Q: What are the two sequences?

A: The target is a carrier domain-containing protein from Rothia, possibly just one domain of it: MSAFETLRPIMEKYIVEPDSLQIAFDEPTTDLFSLGMDSMGAFALLDDLAAEGAVVEFTELVENPTVEFIASRLG

The starting binder is an antibody Fv, numbered sequentially along its heavy and light chains: VH: QVQLQQSGPELVRPGASVKISCKASGYTFTDHFMNWVKQRPGQGLEWIGWIYAGSGSTKYNEKFKGKATLTVDKSSSTAFMQLSSLTSEDSAVYFCATETYEGFGYWGQGTTVTVSS VL: DIVMTQAAFSNPVTLGTSASISCRSSKSLPEYRGLSFLYWYLQRPGQSPQLLIYRTSDRFSGVPDRFSGSGSGTDFALRISRVEAEDVGVYYCGQESEAPYTFGTGTKLELK

Here is the predicted structure of the unmutated complex.
């Protein structure tokens, strides 16, 4: 399963508008906070990523809040 | 120990601007979100927005876009909120609060802004 | 925006008895690992709000175990057993499930 295939169902919890979710993956350098993810969502996303085996530090995520960055840590 | 020290009370005229400071100590300032909250007398708490101190990234409640501007100075570990075009509706106590996984765990003492003609 | 609803006053309580404060959200708050991003704050007279309960039921550091939170969906509660004089103040619930983050209008706890 590709990193995008793994990540898409995870991101649905944090970006609820379907058009915004599509942009997150179609343009994977887009800032996820601009697409509807909020600060508490960032904390919860780290837990989901750890469950998938990705080690991502909070400061790394908040400073690189993109599908491109997160996907690079999934594999 | 975490401390947030806010600047003193402000008495200002309608149409002016004010800049409130929130100096942080006891934690790594650049690793956290700083939130701002408004409280008017007899009313509840309203979230204004947050700023991530490490990058300067912000998010605003739509009600406060154009009213509030959030900034940080990393070298002094200080967050700022500027309120513009003040009206009597802006008379309130304003709090800064740090955000962690546990929510708004640490709050400043509040800054009273009074807008009077 | 998610509207958080609280009654303005609790029933007055006698010291050492229990109080319960309710909070209702205008839409169901999603759960993350079984808990909603629902928070309780106490504001004592002349003070800043202080965090009591995070994520529905977890006590913040230093909060006595006589404070407990519960609920799910749209209905949440804060229970205070063995009420003490220092518990007087206004209790706010807040949600951080989606921006804008919103708070209830507050419930004032009064002693008989």

Q: Where is the site?

A: Mostly on the target's helices, where hydrophobic Phe33, Met40, Phe43, Phe58 and Val62 lie among polar Asp38, Ser39, Asp47 and Glu63. At the start, the heavy loops cover target Ser39, Phe43 and Val62, while the light loops meet target Met40 and Asp47. Every structure here, and every gain, loss or tie, is computed rather than measured.

Q: What happens with heavy p.Asp31Thr and p.Ser55Lys?

A: The design outperforms the start in silico, and both mutations carry forward. Heavy Thr31 rests against target Thr59, as the aspartate did. Heavy Ser55 had no stable partner, whereas the lysine lies along target Glu63 and hydrogen-bonds to its backbone. Losing a negative charge and gaining a positive one may both suit this acidic target.

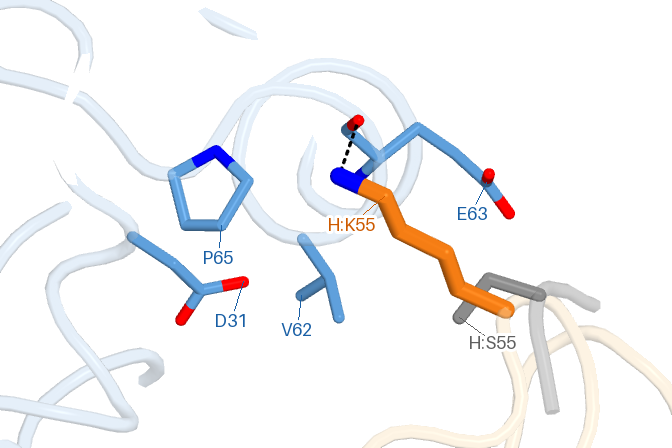
Heavy p.Ser55Lys near target Val62, Glu63 and Pro65, with the old side chain gray, the new one orange and target residues blue. Only one of the repeated predictions is pictured each time, with dashes for its possible hydrogen bonds; a bond that most other predictions lack is treated as absent in the text.

Q: And heavy p.Lys55Tyr?

A: It underperforms the best design so far by a wide margin in silico. No reliable pose emerges, so new contacts are unknown. A stiff, neutral ring probably cannot copy the lysine's reach to target Glu63. Heavy Lys55 stays.

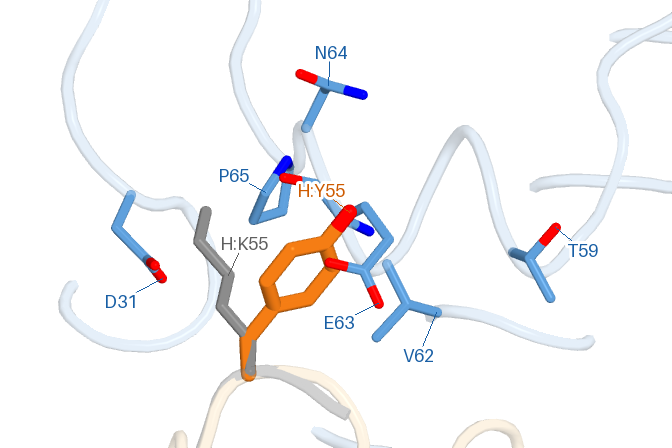
Heavy p.Lys55Tyr, overlaid on the earlier pose, near target Val62, Glu63 and Pro65.

Q: What about light p.Glu96Ile?

A: In silico it underperforms badly and is dropped. The glutamate lay against target Met40, and with isoleucine the binder's placement is uncertain. A hydrophobic residue might seem apt beside methionine, but branching near the backbone may fit this CDR-L3 position poorly.

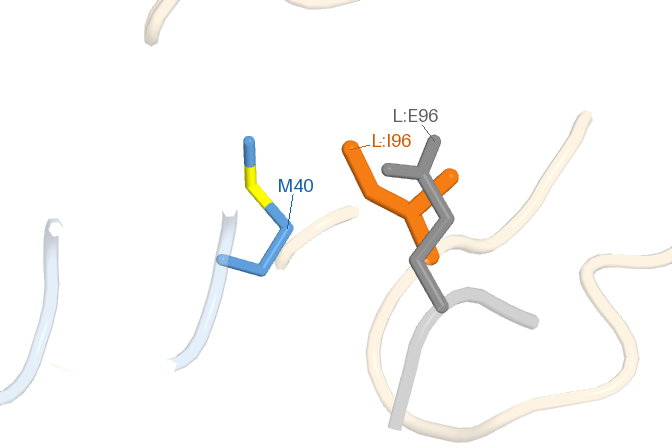
Light p.Glu96Ile beside target Met40.

Q: How do heavy p.Phe33Val and light p.Ala99Gly fare?

A: They underperform heavily in silico, without a dependable pose, and are discarded. Heavy Phe33 spanned target Phe33, Ser39, Phe43, Phe58 and Val62, while light Ala99 only grazed target Asp38. Valine may leave a hollow in that patch, though glycine could also loosen the light loop.

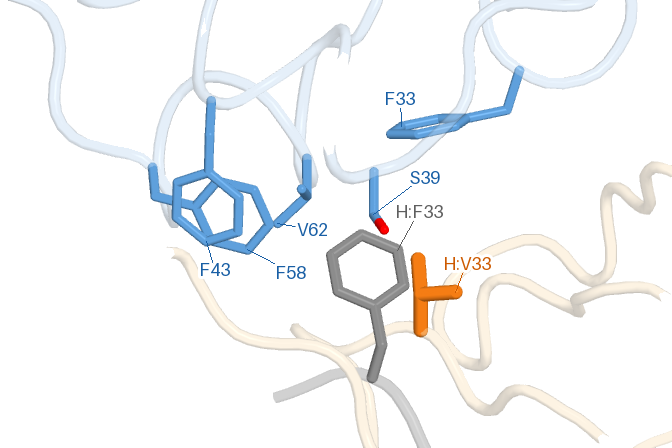
Heavy p.Phe33Val among target Phe33, Ser39, Phe43, Phe58 and Val62.

Q: What does light p.Phe37Thr do?

A: It greatly underperforms in silico, so the phenylalanine remains. That CDR-L1 ring covered target Met40 and Ala44. The new pose is too uncertain to read, but threonine is plausibly too small and polar for that surface.

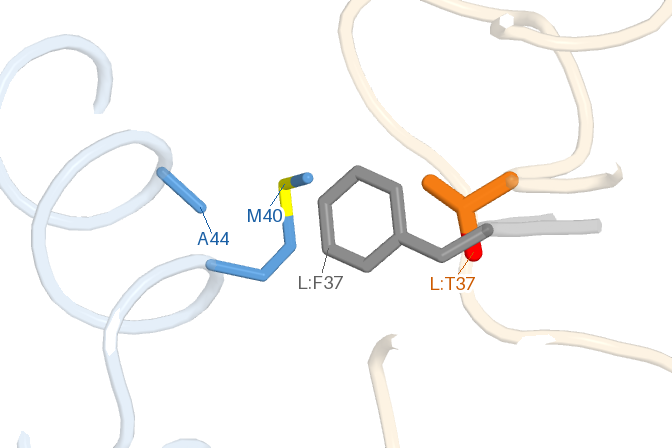
Light p.Phe37Thr near target Met40 and Ala44.

Q: And heavy p.Glu99Leu with p.Tyr101Leu, in CDR-H3?

A: The pair underperforms sharply in silico and is set aside, with no trustworthy pose. Heavy Glu99 hydrogen-bonded to target Ser39 and touched Met40 and Phe43, while heavy Tyr101 leaned on target Phe43. Leucine cannot make that hydrogen bond, although either mutation could be responsible.

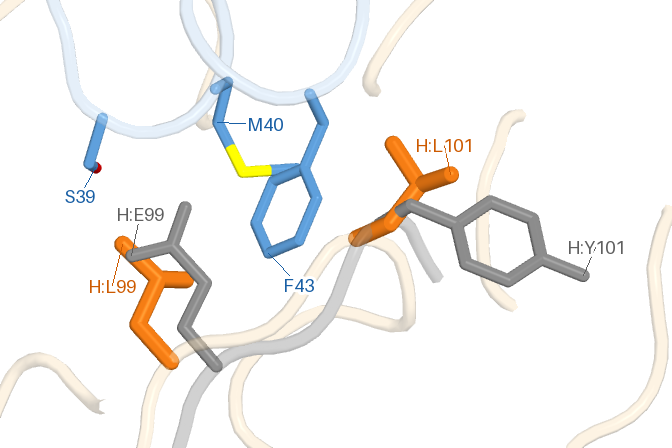
Heavy p.Glu99Leu and p.Tyr101Leu near target Ser39, Met40 and Phe43.

Q: What about heavy p.Tyr101Asn with light p.Tyr39Ala?

A: This design roughly ties the best design so far in silico and is not adopted. Heavy Asn101 still meets target Phe43, and light Ala39 gives up only a glancing touch on target Met40. Neither ring seems essential here, unless the effects cancel.

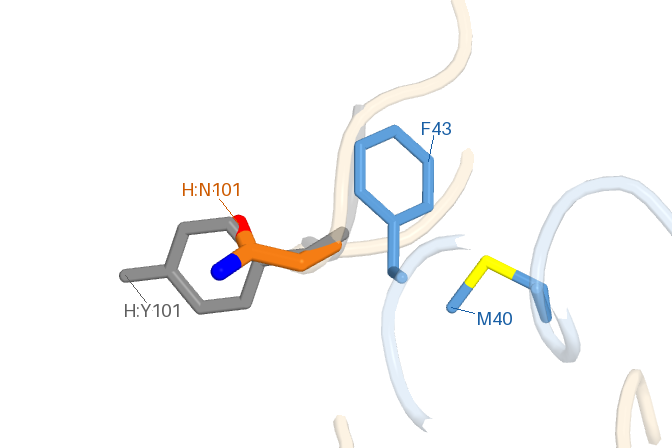
Heavy p.Tyr101Asn near target Met40 and Phe43.

Q: What comes of heavy p.Glu99Ser and light p.Phe37Ile?

A: They underperform in silico and are not kept. The short serine loses the hydrogen bond to target Ser39 and only brushes Met40, while light Ile37 meets target Phe43 instead of Met40 and Ala44. The binder shifts: heavy Lys59 gains a salt bridge to target Asp38, but heavy Phe33 leaves target Phe43 and Phe58. The lost hydrogen bond may have held the pose in register.

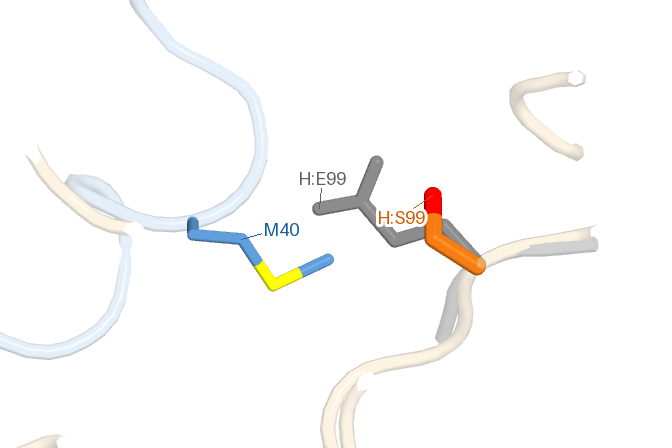
Heavy p.Glu99Ser near target Met40, with the old binder overlaid on the new pose.

Q: And heavy p.Phe33Trp with p.Tyr52Phe?

A: Together they strongly outperform in silico, becoming the best design so far. Heavy Trp33 trades target Phe43 for Asp38 and retains the other contacts. Heavy Phe52, lacking the hydroxyl, loses a hydrogen bond to target Glu63 but adds target Phe33 to its contact with Val62. Heavy Ser57 gains a hydrogen bond to target Asp31, while heavy Trp50 leaves target Ser39. Fuller aromatic cover of the hydrophobic patch may explain the gain, which neither mutation can claim alone.

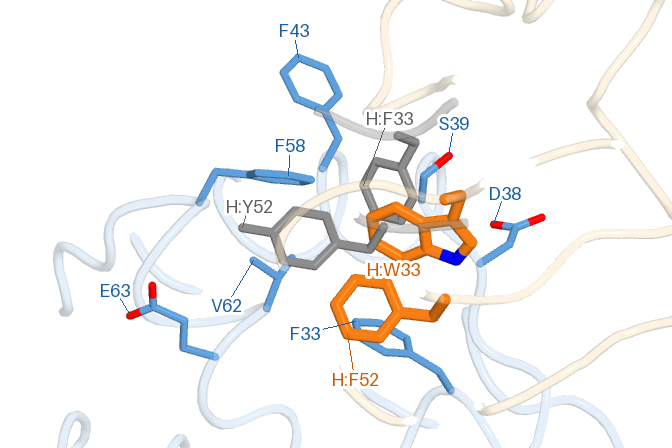
Heavy p.Phe33Trp and p.Tyr52Phe near target Phe33, Asp38, Phe58 and Val62.

Q: What does heavy p.Tyr101Glu do?

A: It underperforms in silico, so tyrosine stays. The ring now reaches target Phe43 and Phe58, but glutamate touches only Phe43, and the backbone of heavy Thr100 loses its hydrogen bond to target Ser39. A carboxylate is probably a poor neighbor for these rings.

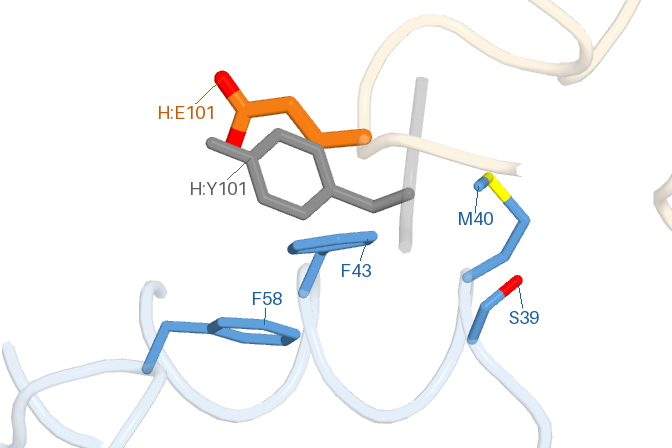
Heavy p.Tyr101Glu near target Ser39, Phe43 and Phe58.

Q: How about heavy p.Ser57Trp with light p.Arg55Ile?

A: In silico the design underperforms severely and is dropped. Heavy Trp57 still touches target Phe33 and Ser34, but replaces the hydrogen bond to target Asp31 with simple packing. Light Ile55 meets target Phe43 as arginine did. Heavy Trp33 loses target Phe58 and Val62, so the added bulk may pry the central rings away, though the light mutation could contribute.

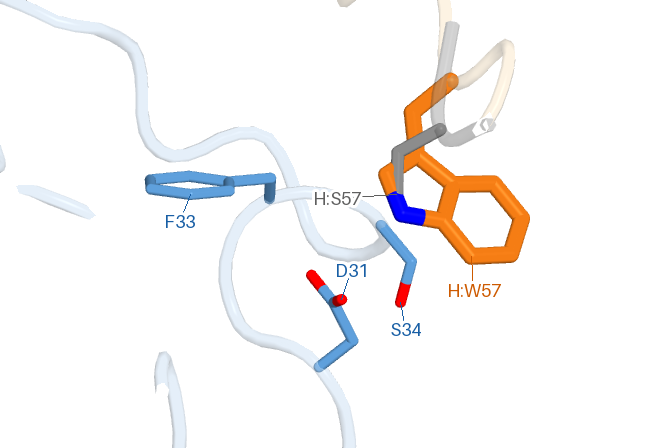
Heavy p.Ser57Trp near target Asp31, Phe33 and Ser34.

Q: And heavy p.Thr31Leu?

A: It performs about the same in silico, and threonine is retained. The contact moves from target Val62 to Glu63, suggesting a tolerant position at the rim.

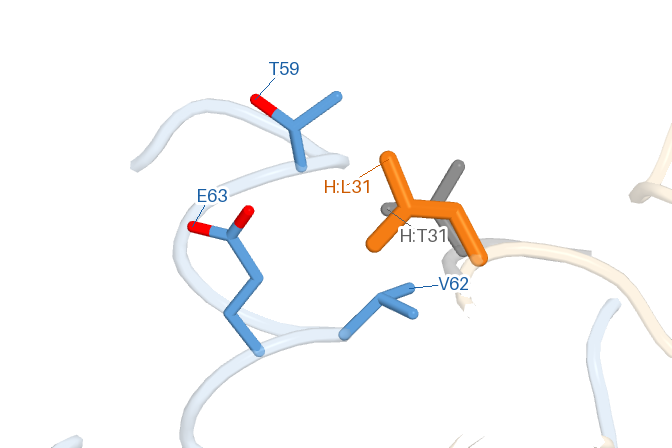
Heavy p.Thr31Leu near target Thr59, Val62 and Glu63.

Q: What about heavy p.Tyr101Asn on its own?

A: It underperforms in silico and is not kept. Asparagine holds target Phe43 but misses Phe58, and heavy Trp33 loses target Val62. The earlier tie included a light mutation and came before the tyrosine reached target Phe58, so there may now be more to lose.

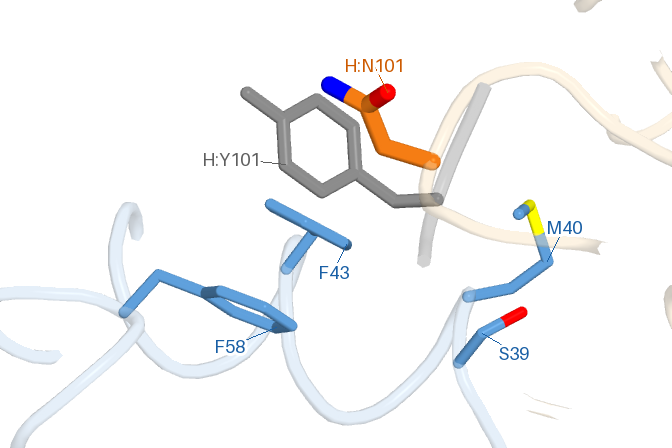
Heavy p.Tyr101Asn near target Ser39, Phe43 and Phe58.

Q: What happens with light p.Phe37Tyr and p.Glu96Asp?

A: These underperform by a large margin in silico and are discarded. Both original residues touched target Met40, and the variant has no reliable pose. An added hydroxyl or a shortened acid could each disturb the fit around the methionine, but their effects cannot be separated.

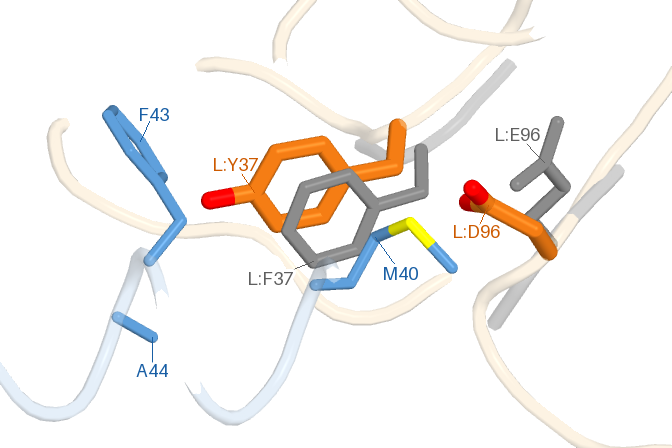
Light p.Phe37Tyr and p.Glu96Asp, overlaid on the earlier pose, near target Met40, Phe43 and Ala44.

Q: And heavy p.Thr31His with p.Tyr101Met?

A: The result is about level in silico, so neither carries forward. Heavy His31 keeps target Val62, adds Thr59 and hydrogen-bonds to Glu63. Heavy Met101 keeps target Phe43 but loses Phe58, and light Glu96 slips off target Met40. Gains and losses may offset each other.

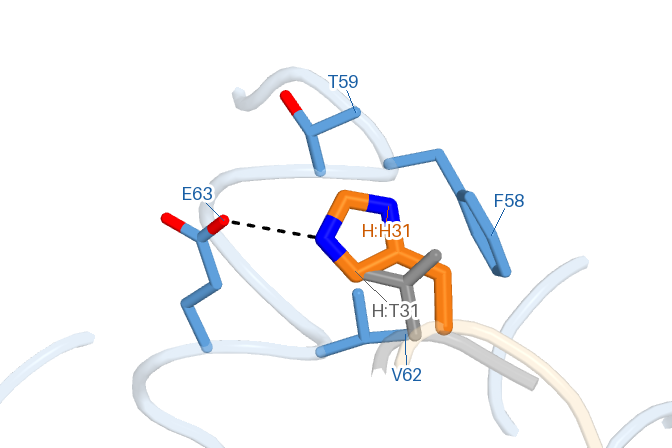
Heavy p.Thr31His near target Thr59, Val62 and Glu63.

Q: What does light p.Phe37Ile do by itself?

A: It outperforms the best design so far in silico and takes its place. Isoleucine touches target Met40 as the ring did, and light Tyr32 gains target Met40 and Phe43, although heavy Tyr101 leaves target Phe58 and light Arg33 leaves target Asp47. A compact side chain that, unlike threonine, is fully hydrophobic may make room for light Tyr32. Its earlier setback may therefore reflect the accompanying heavy Ser99 or the older background.

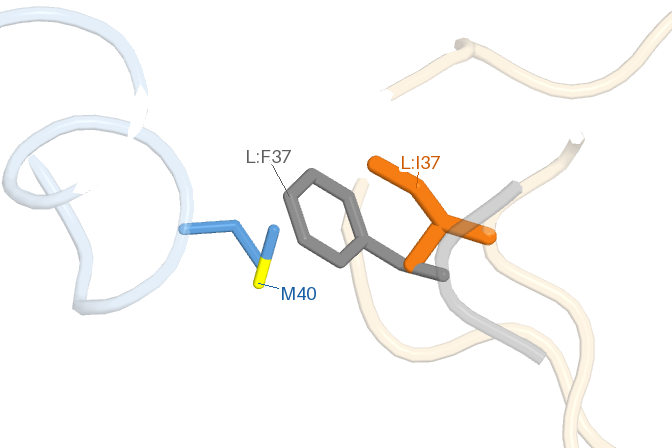
Light p.Phe37Ile beside target Met40.

Q: And light p.Pro30Lys?

A: This outperforms in silico too, and is kept. Proline had no lasting target contact, and lysine merely skims target Lys13 and Val16, while heavy Lys55 settles against target Glu63. These contacts hardly explain the gain; a freer CDR-L1 backbone or extra positive charge might.

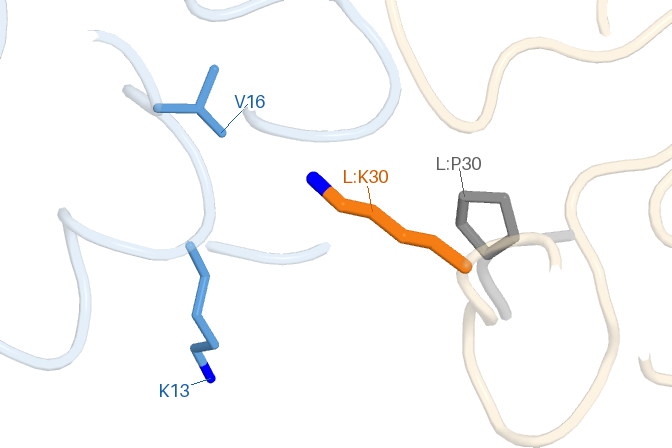
Light p.Pro30Lys near target Lys13 and Val16.

Q: Which design is best overall?

A: The one with heavy p.Asp31Thr, p.Phe33Trp, p.Tyr52Phe and p.Ser55Lys, plus light p.Pro30Lys and p.Phe37Ile. It far outperforms the start in silico, with a confidently predicted interface: VH: QVQLQQSGPELVRPGASVKISCKASGYTFTTHWMNWVKQRPGQGLEWIGWIFAGKGSTKYNEKFKGKATLTVDKSSSTAFMQLSSLTSEDSAVYFCATETYEGFGYWGQGTTVTVSS VL: DIVMTQAAFSNPVTLGTSASISCRSSKSLKEYRGLSILYWYLQRPGQSPQLLIYRTSDRFSGVPDRFSGSGSGTDFALRISRVEAEDVGVYYCGQESEAPYTFGTGTKLELK

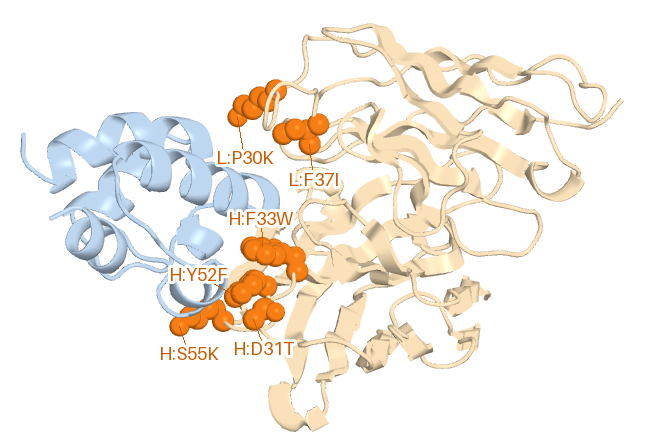
The whole final complex, with the target pale blue, the binder pale orange and side chains that differ from the start as orange spheres.

Q: So what does this target want from a binder?

A: The predictions favor large aromatics over target Phe33, Phe58 and Val62, supplied by heavy Trp33, Trp50 and Phe52, with heavy Tyr101 against target Phe43. Around target Met40 they favor a compact hydrophobic residue at light 37, alongside light Tyr32.

They also favor polar partners around that core: heavy Glu99 for target Ser39, a small heavy Ser57 for target Asp31, heavy Lys55 for the backbone of target Glu63, light Tyr101 for target Asp38 and light Arg33 for target Asp47. Lysine helps at light 30, for unclear reasons, and heavy 31 accepts varied side chains.

The predictions argue against tyrosine at heavy 55, glutamate or asparagine at heavy 101 in the later designs, threonine at light 37 and replacing light Glu96. Shrinking heavy 33, replacing heavy Glu99 and enlarging heavy 57 also look risky, though those changes appear only in pairs.